# Reading a Two-Helix Binder Against a Lipocalin-Like Protein

The target, a lipocalin-like domain-containing protein from Bacteria, poses a mixed chemical problem. The chosen site combines greasy and aromatic side chains on its strands with loops rich in glycine and proline, whose exposed backbone can still hydrogen bond. Arginines add positive charge. A good binder must therefore bury hydrophobic surface, satisfy polar backbone groups and answer the arginines, all at once.

Target sequence (possibly one domain of the protein): MPTLDGVWKLEREAGALPPFGLSKRIFGDGGWTLVGGVPAAYFRVQRRAGEGATLDYLGWPVKDELTPRADGSWAGRGLVAGREFCRFRLTRDPT

Starting binder sequence: QDLEEIEEKIEELEEQLPDVEEFLELLAEAFPELVKKMPAHGGDPEYGKANYEYYQQALQQIAVFAIIYAAYYRYLVRELERLRRELRRRRA

Structure prediction before any mutation:
Amino acid sequence: MPTLDGVWKLEREAGALPPFGLSKRIFGDGGWTLVGGVPAAYFRVQRRAGEGATLDYLGWPVKDELTPRADGSWAGRGLVAGREFCRFRLTRDPT
Amino acid sequence: QDLEEIEEKIEELEEQLPDVEEFLELLAEAFPELVKKMPAHGGDPEYGKANYEYYQQALQQIAVFAIIYAAYYRYLVRELERLRRELRRRRA
Repeated sequence: MPTLDGVWKLEREAGALPPFGLSKRIFGDGGWTLVGGVPAAYFRVQRRAGEGATLDYLGWPVKDELTPRADGSWAGRGLVAGREFCRFRLTRDPT
Repeated sequence: QDLEEIEEKIEELEEQLPDVEEFLELLAEAFPELVKKMPAHGGDPEYGKANYEYYQQALQQIAVFAIIYAAYYRYLVRELERLRRELRRRRA
């Protein structure tokens, strides 16, 4: 089972992902999306059956759906009200 | 940076604008819907308090997303203006 714990850099693959040095810090069943290293939004981590995960932002219908990739990165889909608004890749921050 | 690289960057940024505008529209739709769901103060204070705190947190996160995406929109507009000026300069 690939782990999500740690610090991840986001790279945009499609759609509306802000270019402001986004990262995620994930530990256990929760985490933060950070903007320029500053915590901006909290989410809960829900592991799906199989290897995927959902990041559930509190209180409104924004979610990230994550799928592990063989190279240790994760493919991400940002959803708002069930509609994909961006796609991104999570890669390990090398520090 | 050659002219072709500038033109490609312009196109990439132009493709993002409709997506950012749509996200901002969805945020604008979500805010009043969450306000409608914020519980009225009724006869059961424990029910009303728990739901109020939940929706207050949701409104705070909507505000954060709105700030980030408004900054993103402004970034796209400013960067496109800069690149278009550079393109004109190089053709002069």

The structures and the effects on binding described here are all computed predictions, not laboratory measurements.

The binder is a 92-residue minibinder that meets the target with two helices. In the starting model, helix 1 offers Glu12 and Glu22, which form salt bridges with the target's Arg12 and Arg83, and Phe23, which rests among the target's Trp60, Val80 and Phe85. Helix 2 offers Tyr69 and Tyr72, which hydrogen bond to the backbone of the target's Ala16 and Leu17, while Phe65 and Ile68 cover hydrophobic side chains.

Each variant below starts from the best design so far, and its changes are kept only if it is predicted to do better.

## 1. Variant E29R

The E29R variant is predicted to be an improved binder, so it becomes the best design so far. Position 29 lies on helix 1, and neither the original glutamate nor the new arginine holds a steady contact with the target. The change swaps a negative charge for a positive one, but the contacts don't show why that helps.

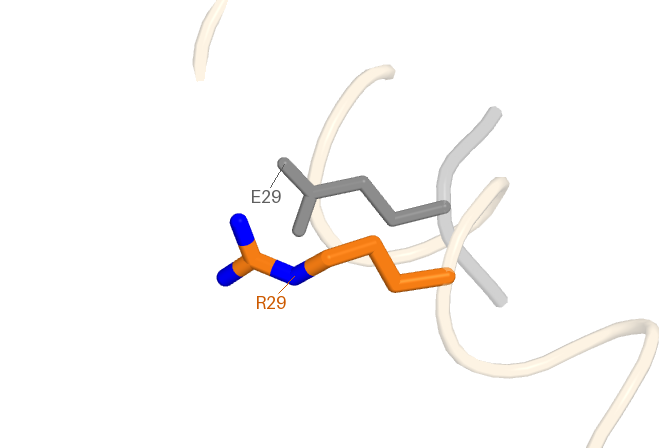
Close-up of E29R, with the old side chain in gray and the new one in orange; no target residue (blue) is close enough to be drawn. Dashes in these pictures mark polar contacts in a single prediction; the text follows the consensus of the predictions, so the two can differ.

## 2. Variant I62F

If the binder undergoes I62F, its complex with the target is predicted to form less readily, and the change is dropped. On helix 2, the binder's Ile62 lies against the target's Trp60. Phe62 has no steady contact there, although the neighboring Gln61 gains a hydrogen bond to the backbone of the target's Leu58. The larger ring probably fits this spot less well than the compact isoleucine.

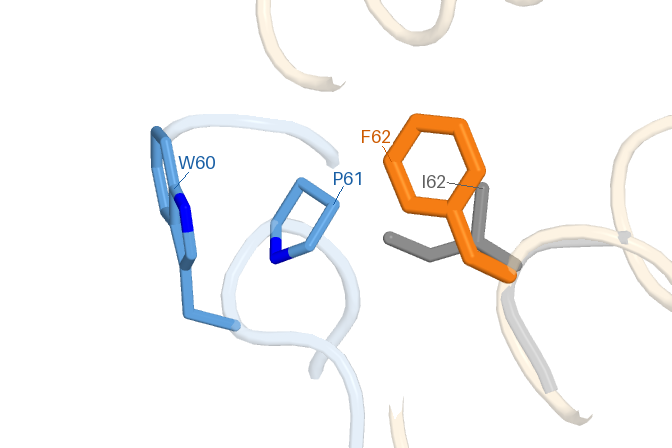
Close-up of I62F beside the target's Trp60 and Pro61.

## 3. Variant Q16E

With Q16E, predicted target engagement is greatly reduced relative to the best design so far, which stays unchanged. Gln16, on helix 1, rests against the target's Arg12, and Glu16 forms a salt bridge with that same arginine. Elsewhere, the binder's Asp19 loses its contact with the target's Ala16, and the binder's Ala30 loses Pro61. A new salt bridge is evidently no guarantee of a better design, and the contacts don't fully explain so large a drop.

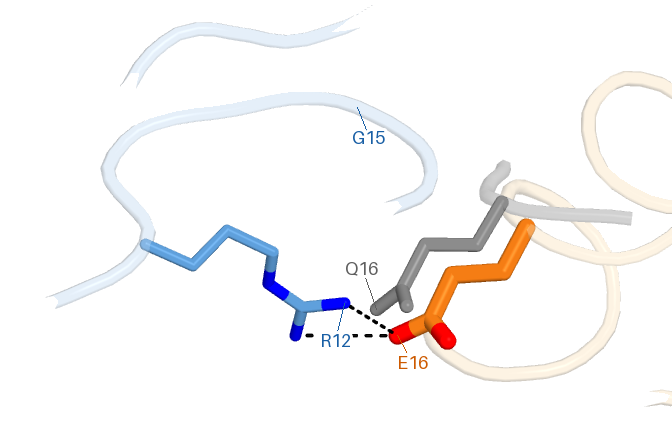
Close-up of Q16E near the target's Arg12 and Gly15.

## 4. Variant F23M

In the F23M variant, recognition of the target is predicted to be poorer than in the best design so far, so Phe23 stays. In that design, this helix 1 side chain touches the target's Val62, Val80 and Phe85. Met23 keeps only Phe85. The binder's Ala30 also loses the target's Pro61, while Gln61 gains a hydrogen bond to the backbone of Leu58. Methionine is hydrophobic too, but it likely fills this pocket less well than a flat aromatic ring.

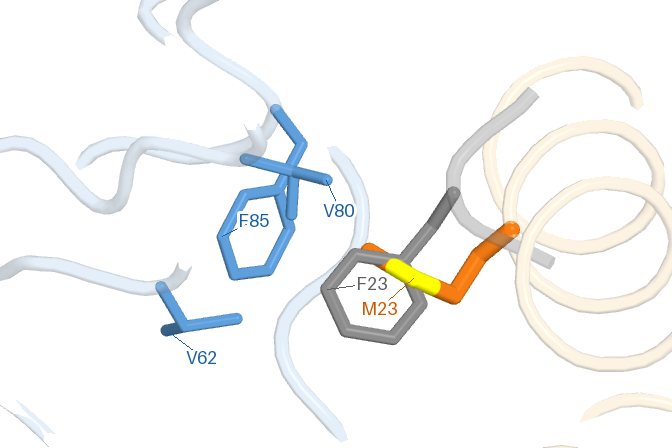
Close-up of F23M among the target's Val62, Val80 and Phe85.

## 5. Variant E22D, Y54L, Y69N, Y72L

The variant carrying E22D, Y54L, Y69N and Y72L is predicted to be a severely impaired binder, and none of the four changes is kept. Before them, Glu22 pairs with the target's Arg83, Tyr54 hydrogen bonds to the backbone of Leu58 and Gly59, and Tyr69 and Tyr72 hold the loop from Ala16 to Phe20. The model cannot place the variant reliably, so its new contacts can't be read. Losing three tyrosines, with their rings and hydroxyls, probably hurts, but the blame can't be divided among the changes.

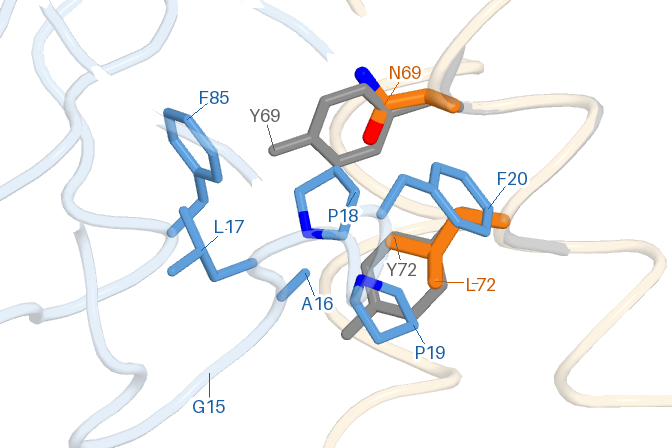
Close-up of Y72L and Y69N, laid onto the earlier design's pose, near the target's Ala16, Leu17, Pro18, Phe20 and Phe85.

## 6. Variant Y72N

If the binder undergoes Y72N, its complex with the target is predicted to form far less readily, so Tyr72 stays. This helix 2 tyrosine touches the target's Ala16, Leu17, Pro18, Pro19 and Phe20, and hydrogen bonds to the backbone of Leu17. No trustworthy pose emerges for the variant. Because this is the only change, the loss belongs to position 72. Asparagine is polar but small and has no ring, so it likely cannot cover the prolines and phenylalanine.

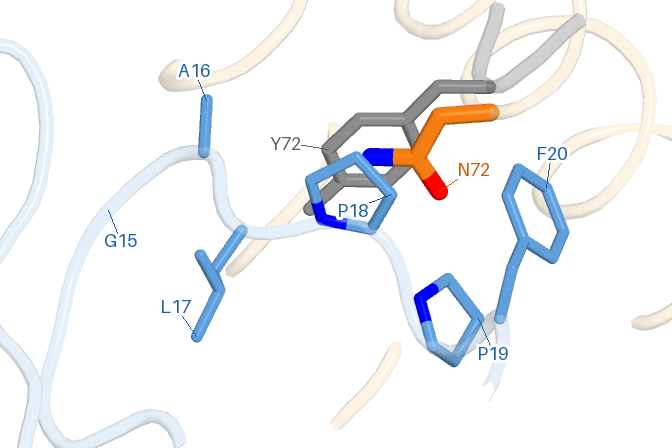
Close-up of Y72N near the target's Ala16, Leu17, Pro18, Pro19 and Phe20.

## 7. Variant D19L, F23L, I68A, A71Q

With D19L, F23L, I68A and A71Q together, predicted target engagement is greatly reduced relative to the best design so far, which carries on as before. On helix 1, Asp19 touches the target's Ala16 and Phe23 sits among Val62, Val80 and Phe85. On helix 2, Ile68 covers Pro18, Phe20 and Val35, and Ala71 touches Phe20. The variant's binding pose is too uncertain to interpret. Alanine at 68 offers much less hydrophobic surface, a plausible contributor, though no change is tested alone here.

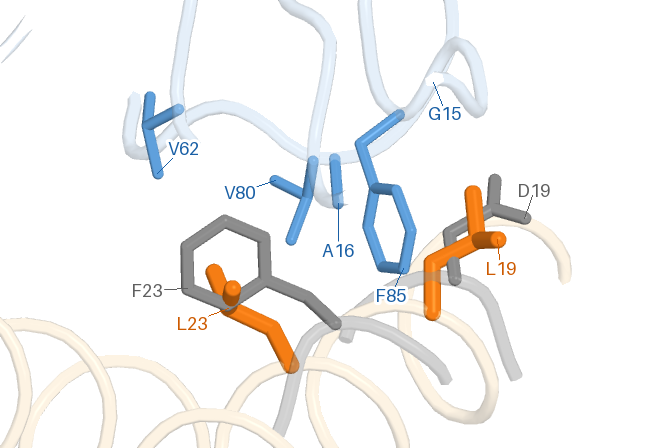
Close-up of D19L and F23L near the target's Ala16, Val62, Val80 and Phe85.

## 8. Variant F23W, A58V, Q61A, F65Y

In the variant with F23W, A58V, Q61A and F65Y, recognition of the target is predicted to be much poorer than in the best design so far, and all four changes are set aside. Gln61 normally touches the target's Ala41, Tyr42 and Trp60 and hydrogen bonds to the backbone of Tyr42. Phe65 lies against Ala41, Tyr57, Trp60 and Val62, Phe23 fills its usual pocket, and Ala58 makes only light contact with Leu58 and Trp60. The new arrangement isn't resolved with confidence. Alanine at 61 cannot make the side-chain hydrogen bond, which may be part of the cost.

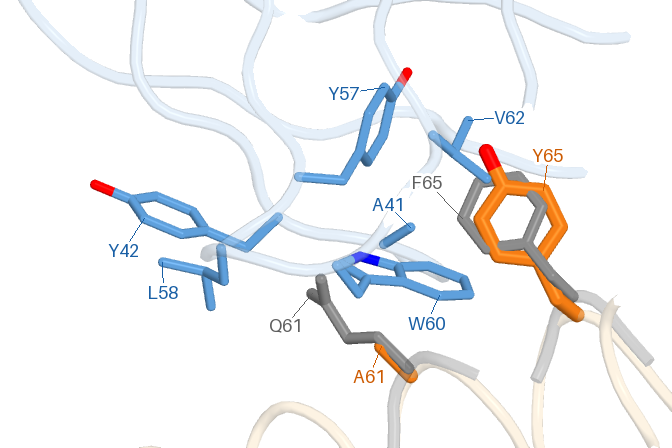
Close-up of F65Y and Q61A, laid onto the earlier design's pose, near the target's Ala41, Tyr42, Tyr57 and Trp60.

## 9. Variant L34Y, Y54S, I62W, I68M

The variant carrying L34Y, Y54S, I62W and I68M is predicted to be an impaired binder, so it isn't carried forward. Here the contacts can be read, and they are mixed. Tyr34 gains the target's Gly59 and Pro61, Trp62 keeps Trp60, and the binder's Asp19 gains Gly15. Against that, Ser54 has no steady contact where Tyr54 hydrogen bonds to the backbone of the target's Leu58 and Gly59. Met68 keeps Pro18 but loses Phe20 and Val35, Ala30 loses Pro61, and Phe65 loses Ala41. The losses plausibly outweigh the gains, but no single change can be blamed.

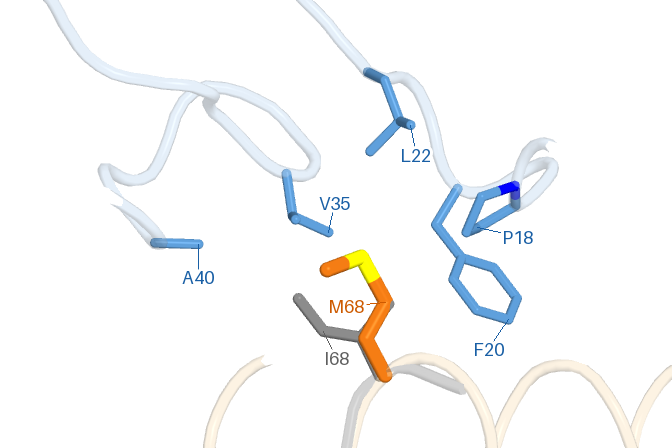
Close-up of I68M near the target's Pro18, Phe20, Val35 and Ala40.

## 10. Variant Q61S, I67V, Y69N, Y72L

If the binder undergoes Q61S, I67V, Y69N and Y72L, its complex with the target is predicted to form far less readily, and the best design so far remains in place. All four positions are on helix 2. Gln61, Tyr69 and Tyr72 each hydrogen bond to the target's backbone, at Tyr42, Ala16 and Leu17 respectively, while Ile67 has no steady contact with the target. The variant has no dependable pose. Replacing both tyrosines removes two aromatic rings from the proline-rich loop, a likely but unseparated part of the loss.

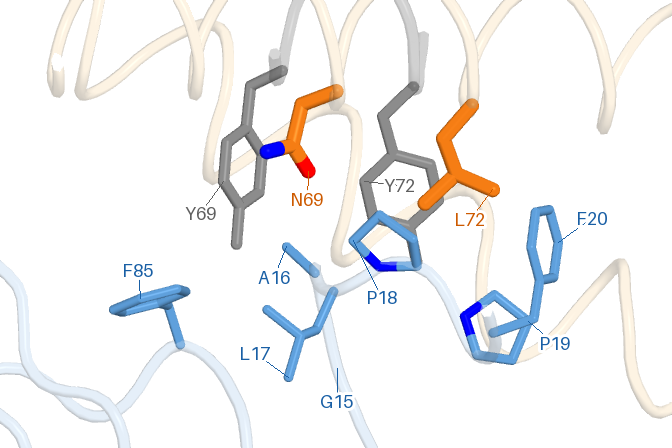
Close-up of Y72L and Y69N near the target's Ala16, Leu17, Pro18, Phe20 and Phe85.

## 11. Variant D19F, V20A, E22Q, L26R

With D19F, V20A, E22Q and L26R, predicted target engagement is greatly reduced relative to the best design so far, and helix 1 keeps its earlier sequence. There, Asp19 touches the target's Ala16, Val20 only grazes it, Glu22 pairs with Arg83, and Leu26 rests on Val80. The replacements cannot be placed with confidence. Glutamine at 22 is polar but uncharged, so it cannot form the salt bridge with Arg83. That may contribute, alongside the other three changes.

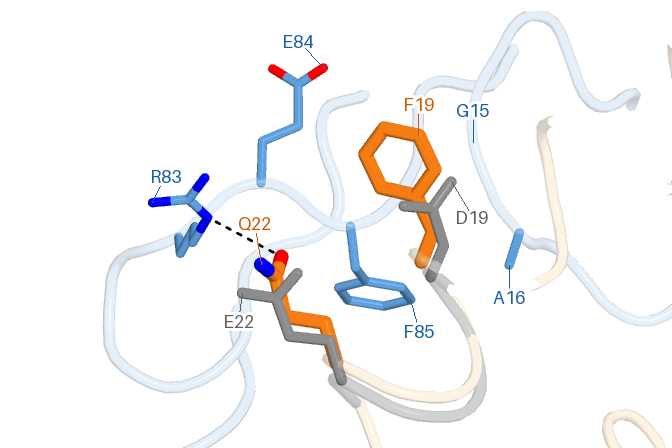
Close-up of D19F and E22Q near the target's Ala16, Arg83 and Phe85.

## 12. Variant F23I, Q61M, F65M, A71L

In the variant with F23I, Q61M, F65M and A71L, recognition of the target is predicted to be much poorer than in the best design so far, and the changes are discarded. The contacts are readable this time. Ile23 keeps the target's Phe85 but loses Val62 and Val80. Met61 still touches Ala41 and Tyr42 and gains Leu58, but loses Trp60 and the hydrogen bond to Tyr42's backbone. Met65 keeps only Trp60, Leu71 still touches Phe20, and Ala30 loses Pro61. Trading two aromatic rings and a polar group for flexible or branched aliphatic chains probably weakens the fit, although the shares can't be assigned.

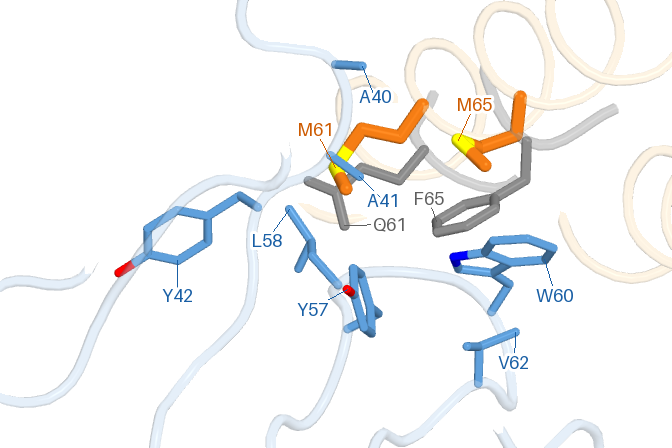
Close-up of Q61M and F65M near the target's Ala41, Tyr42, Tyr57, Leu58 and Trp60.

## 13. Variant D19I, E22K, L27M, I68A

The variant carrying D19I, E22K, L27M and I68A is predicted to be a severely impaired binder, and the best design so far is untouched. In that design, Asp19 touches the target's Ala16, Glu22 pairs with Arg83, Leu27 lies on Trp60, and Ile68 covers Pro18, Phe20 and Val35. No pose can be trusted for the variant. Lysine at 22 brings a positive charge toward the target's positive Arg83, so repulsion is a reasonable suspect, but not an isolated one.

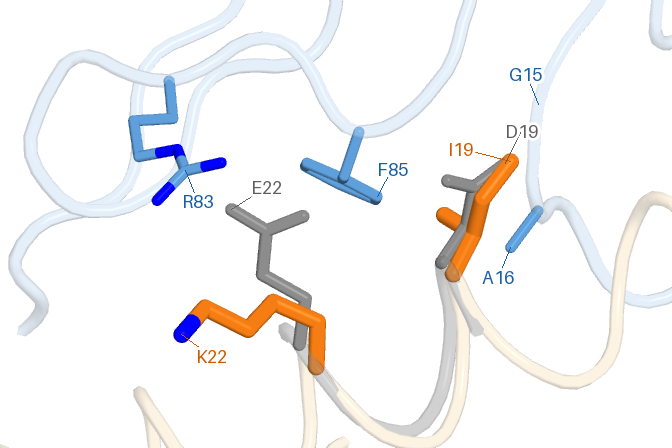
Close-up of D19I and E22K near the target's Ala16, Arg83 and Phe85.

## 14. Variant Y69F

If the binder undergoes Y69F, its complex with the target is predicted to form far less readily, so Tyr69 is retained. This helix 2 side chain touches the target's Ala16, Pro18 and Phe85 and hydrogen bonds to the backbone of Ala16. The variant's pose is not reliable. Phenylalanine keeps the ring and loses only the hydroxyl, so the hydrogen bond appears to matter a great deal.

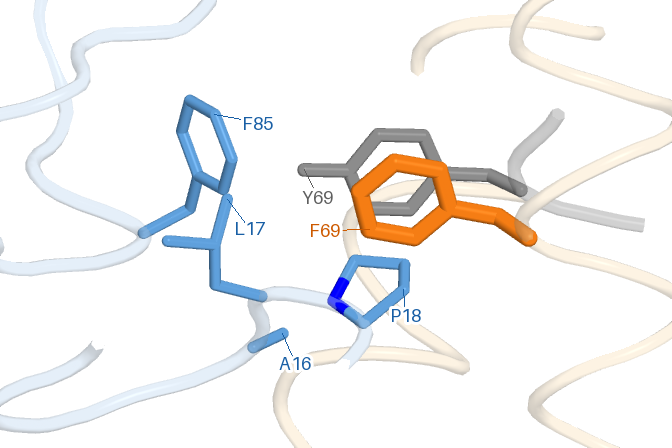
Close-up of Y69F near the target's Ala16, Leu17, Pro18 and Phe85.

## 15. Variant V20W, F23I, F65V, Y75M

With V20W, F23I, F65V and Y75M, predicted target engagement is greatly reduced relative to the best design so far, which again goes forward. Val20 only brushes the target's Ala16, whereas Phe23 and Phe65 hold the hydrophobic center and Tyr75 rests on Pro19 and Phe20. The model settles on no convincing placement. Three aromatic rings disappear from the interface, which likely costs contact area, though Trp20 could also be disruptive.

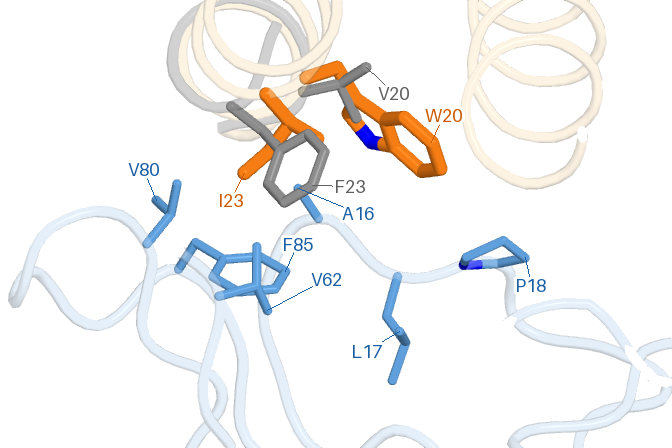
Close-up of F23I and V20W near the target's Ala16, Pro18, Val62, Val80 and Phe85.

## 16. Variant Y54L, I62V, F65A, Y72L

In the variant with Y54L, I62V, F65A and Y72L, recognition of the target is predicted to be much poorer than in the best design so far, and helix 2 stays as it was. Tyr54 and Tyr72 hydrogen bond to the target's loop backbones, Ile62 lies on Trp60, and Phe65 spans Ala41, Tyr57, Trp60 and Val62. The variant's contacts remain unresolved. All four replacements are smaller, so the site is probably less well filled, but the effects can't be separated.

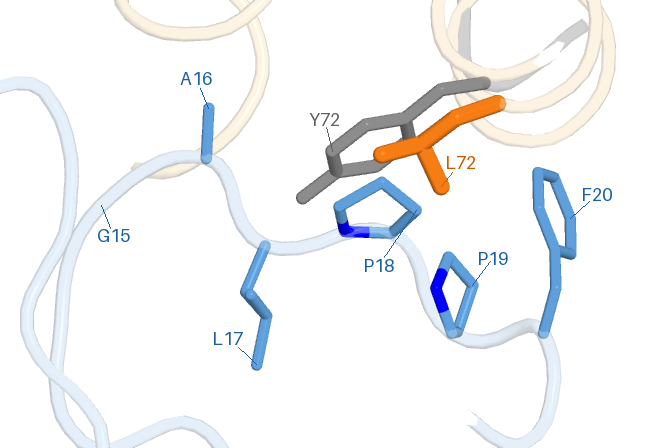
Close-up of Y72L, laid onto the earlier design's pose, near the target's Ala16, Leu17, Pro18, Pro19 and Phe20.

## 17. Variant L26E, A30I, E53M, I68V

The variant carrying L26E, A30I, E53M and I68V is predicted to be an improved binder, and all four changes join E29R in the new best design so far. Glu26 still touches the target's Val80 and adds a salt bridge with Arg83. Ile30 stays on Pro61, as Ala30 does, and position 53 has no steady contact before or after. Val68 keeps Pro18 and Phe20 but gives up Val35, while Asp19 gains Gly15. The added charge pairing is a plausible benefit, but the gain belongs to the set.

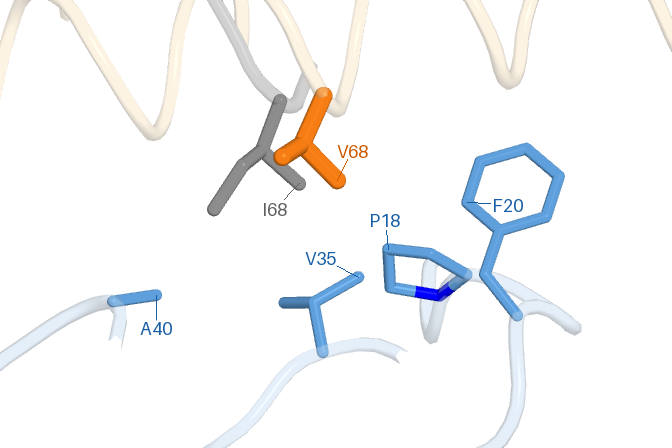
Close-up of I68V near the target's Pro18, Phe20, Val35 and Ala40.

## 18. Variant F23L, A58F, Q61F, Y69D

If the binder undergoes F23L, A58F, Q61F and Y69D, its complex with the target is predicted to form far less readily, so these changes are rejected. In the new best design so far, Phe23 touches the target's Val80 and Phe85, Ala58 fits against Gly59 and Trp60, Gln61 hydrogen bonds to the backbone of Tyr42 and Tyr57, and Tyr69 does the same at Ala16. The variant's pose is left uncertain. Phenylalanine at 61 cannot make those hydrogen bonds, one probable cost among several.

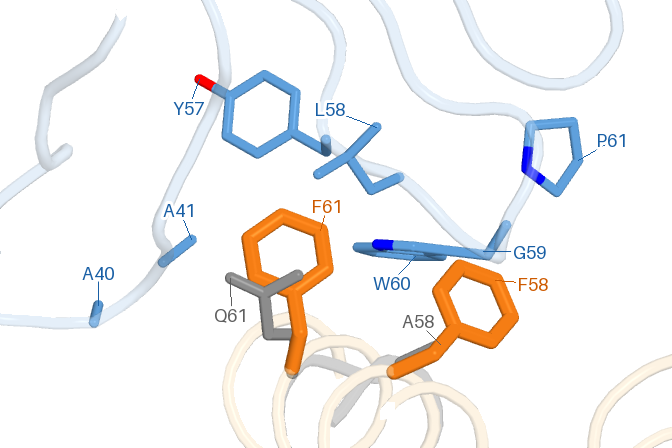
Close-up of Q61F and A58F, laid onto the earlier design's pose, near the target's Ala41, Tyr57, Gly59 and Trp60.

## The best design overall

The best design overall is the variant from trial 17, which carries L26E, E29R, A30I, E53M and I68V. It is predicted to bind far better than the starting design, with a confidently modelled interface.

Final binder sequence: QDLEEIEEKIEELEEQLPDVEEFLEELARIFPELVKKMPAHGGDPEYGKANYMYYQQALQQIAVFAIVYAAYYRYLVRELERLRRELRRRRA

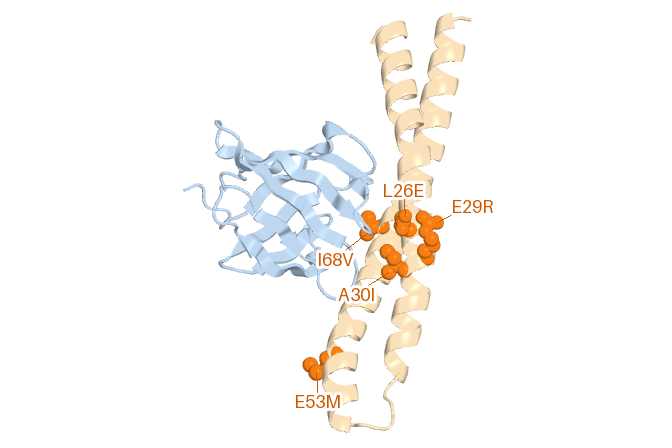
The whole final complex, with the target in pale blue, the binder in pale orange and the side chains that differ from the start as orange spheres.

## What this target wants from a binder

The predictions favor tyrosines facing the target's loop from Ala16 to Phe20. The clearest evidence is at binder positions 69 and 72, where Y69F and Y72N each cause a large predicted loss alone. Position 69 needs the hydroxyl as well as the ring. Position 72 needs more than a small polar group, and leucine there appears only in failing combinations.

The hydrophobic center favors phenylalanine at binder position 23. Methionine alone is worse, and leucine, isoleucine and tryptophan all occur in poorer combinations. Isoleucine at 62 suits the target's Trp60 better than phenylalanine does. Phe65 and Gln61 also look worth keeping, since every set that replaces either one does much worse, but neither is tested alone. At 68, valine is acceptable within the improved set, while alanine and methionine appear only in poorer ones.

Near the target's Arg83, negative charge at binder positions 22 and 26 looks favorable. Swaps to glutamine or lysine at 22, or arginine at 26, occur only in failing sets. Yet charge is not a simple rule: Q16E does much worse despite pairing with the target's Arg12, and E29R helps although Arg29 ends up near the like-charged Arg83. The predictions favor keeping Gln16 and Arg29, without explaining either fully.

What to avoid, then, is trimming the aromatic side chains, removing side chains that hydrogen bond to the target's backbone, or adding charge just because an opposite charge is nearby.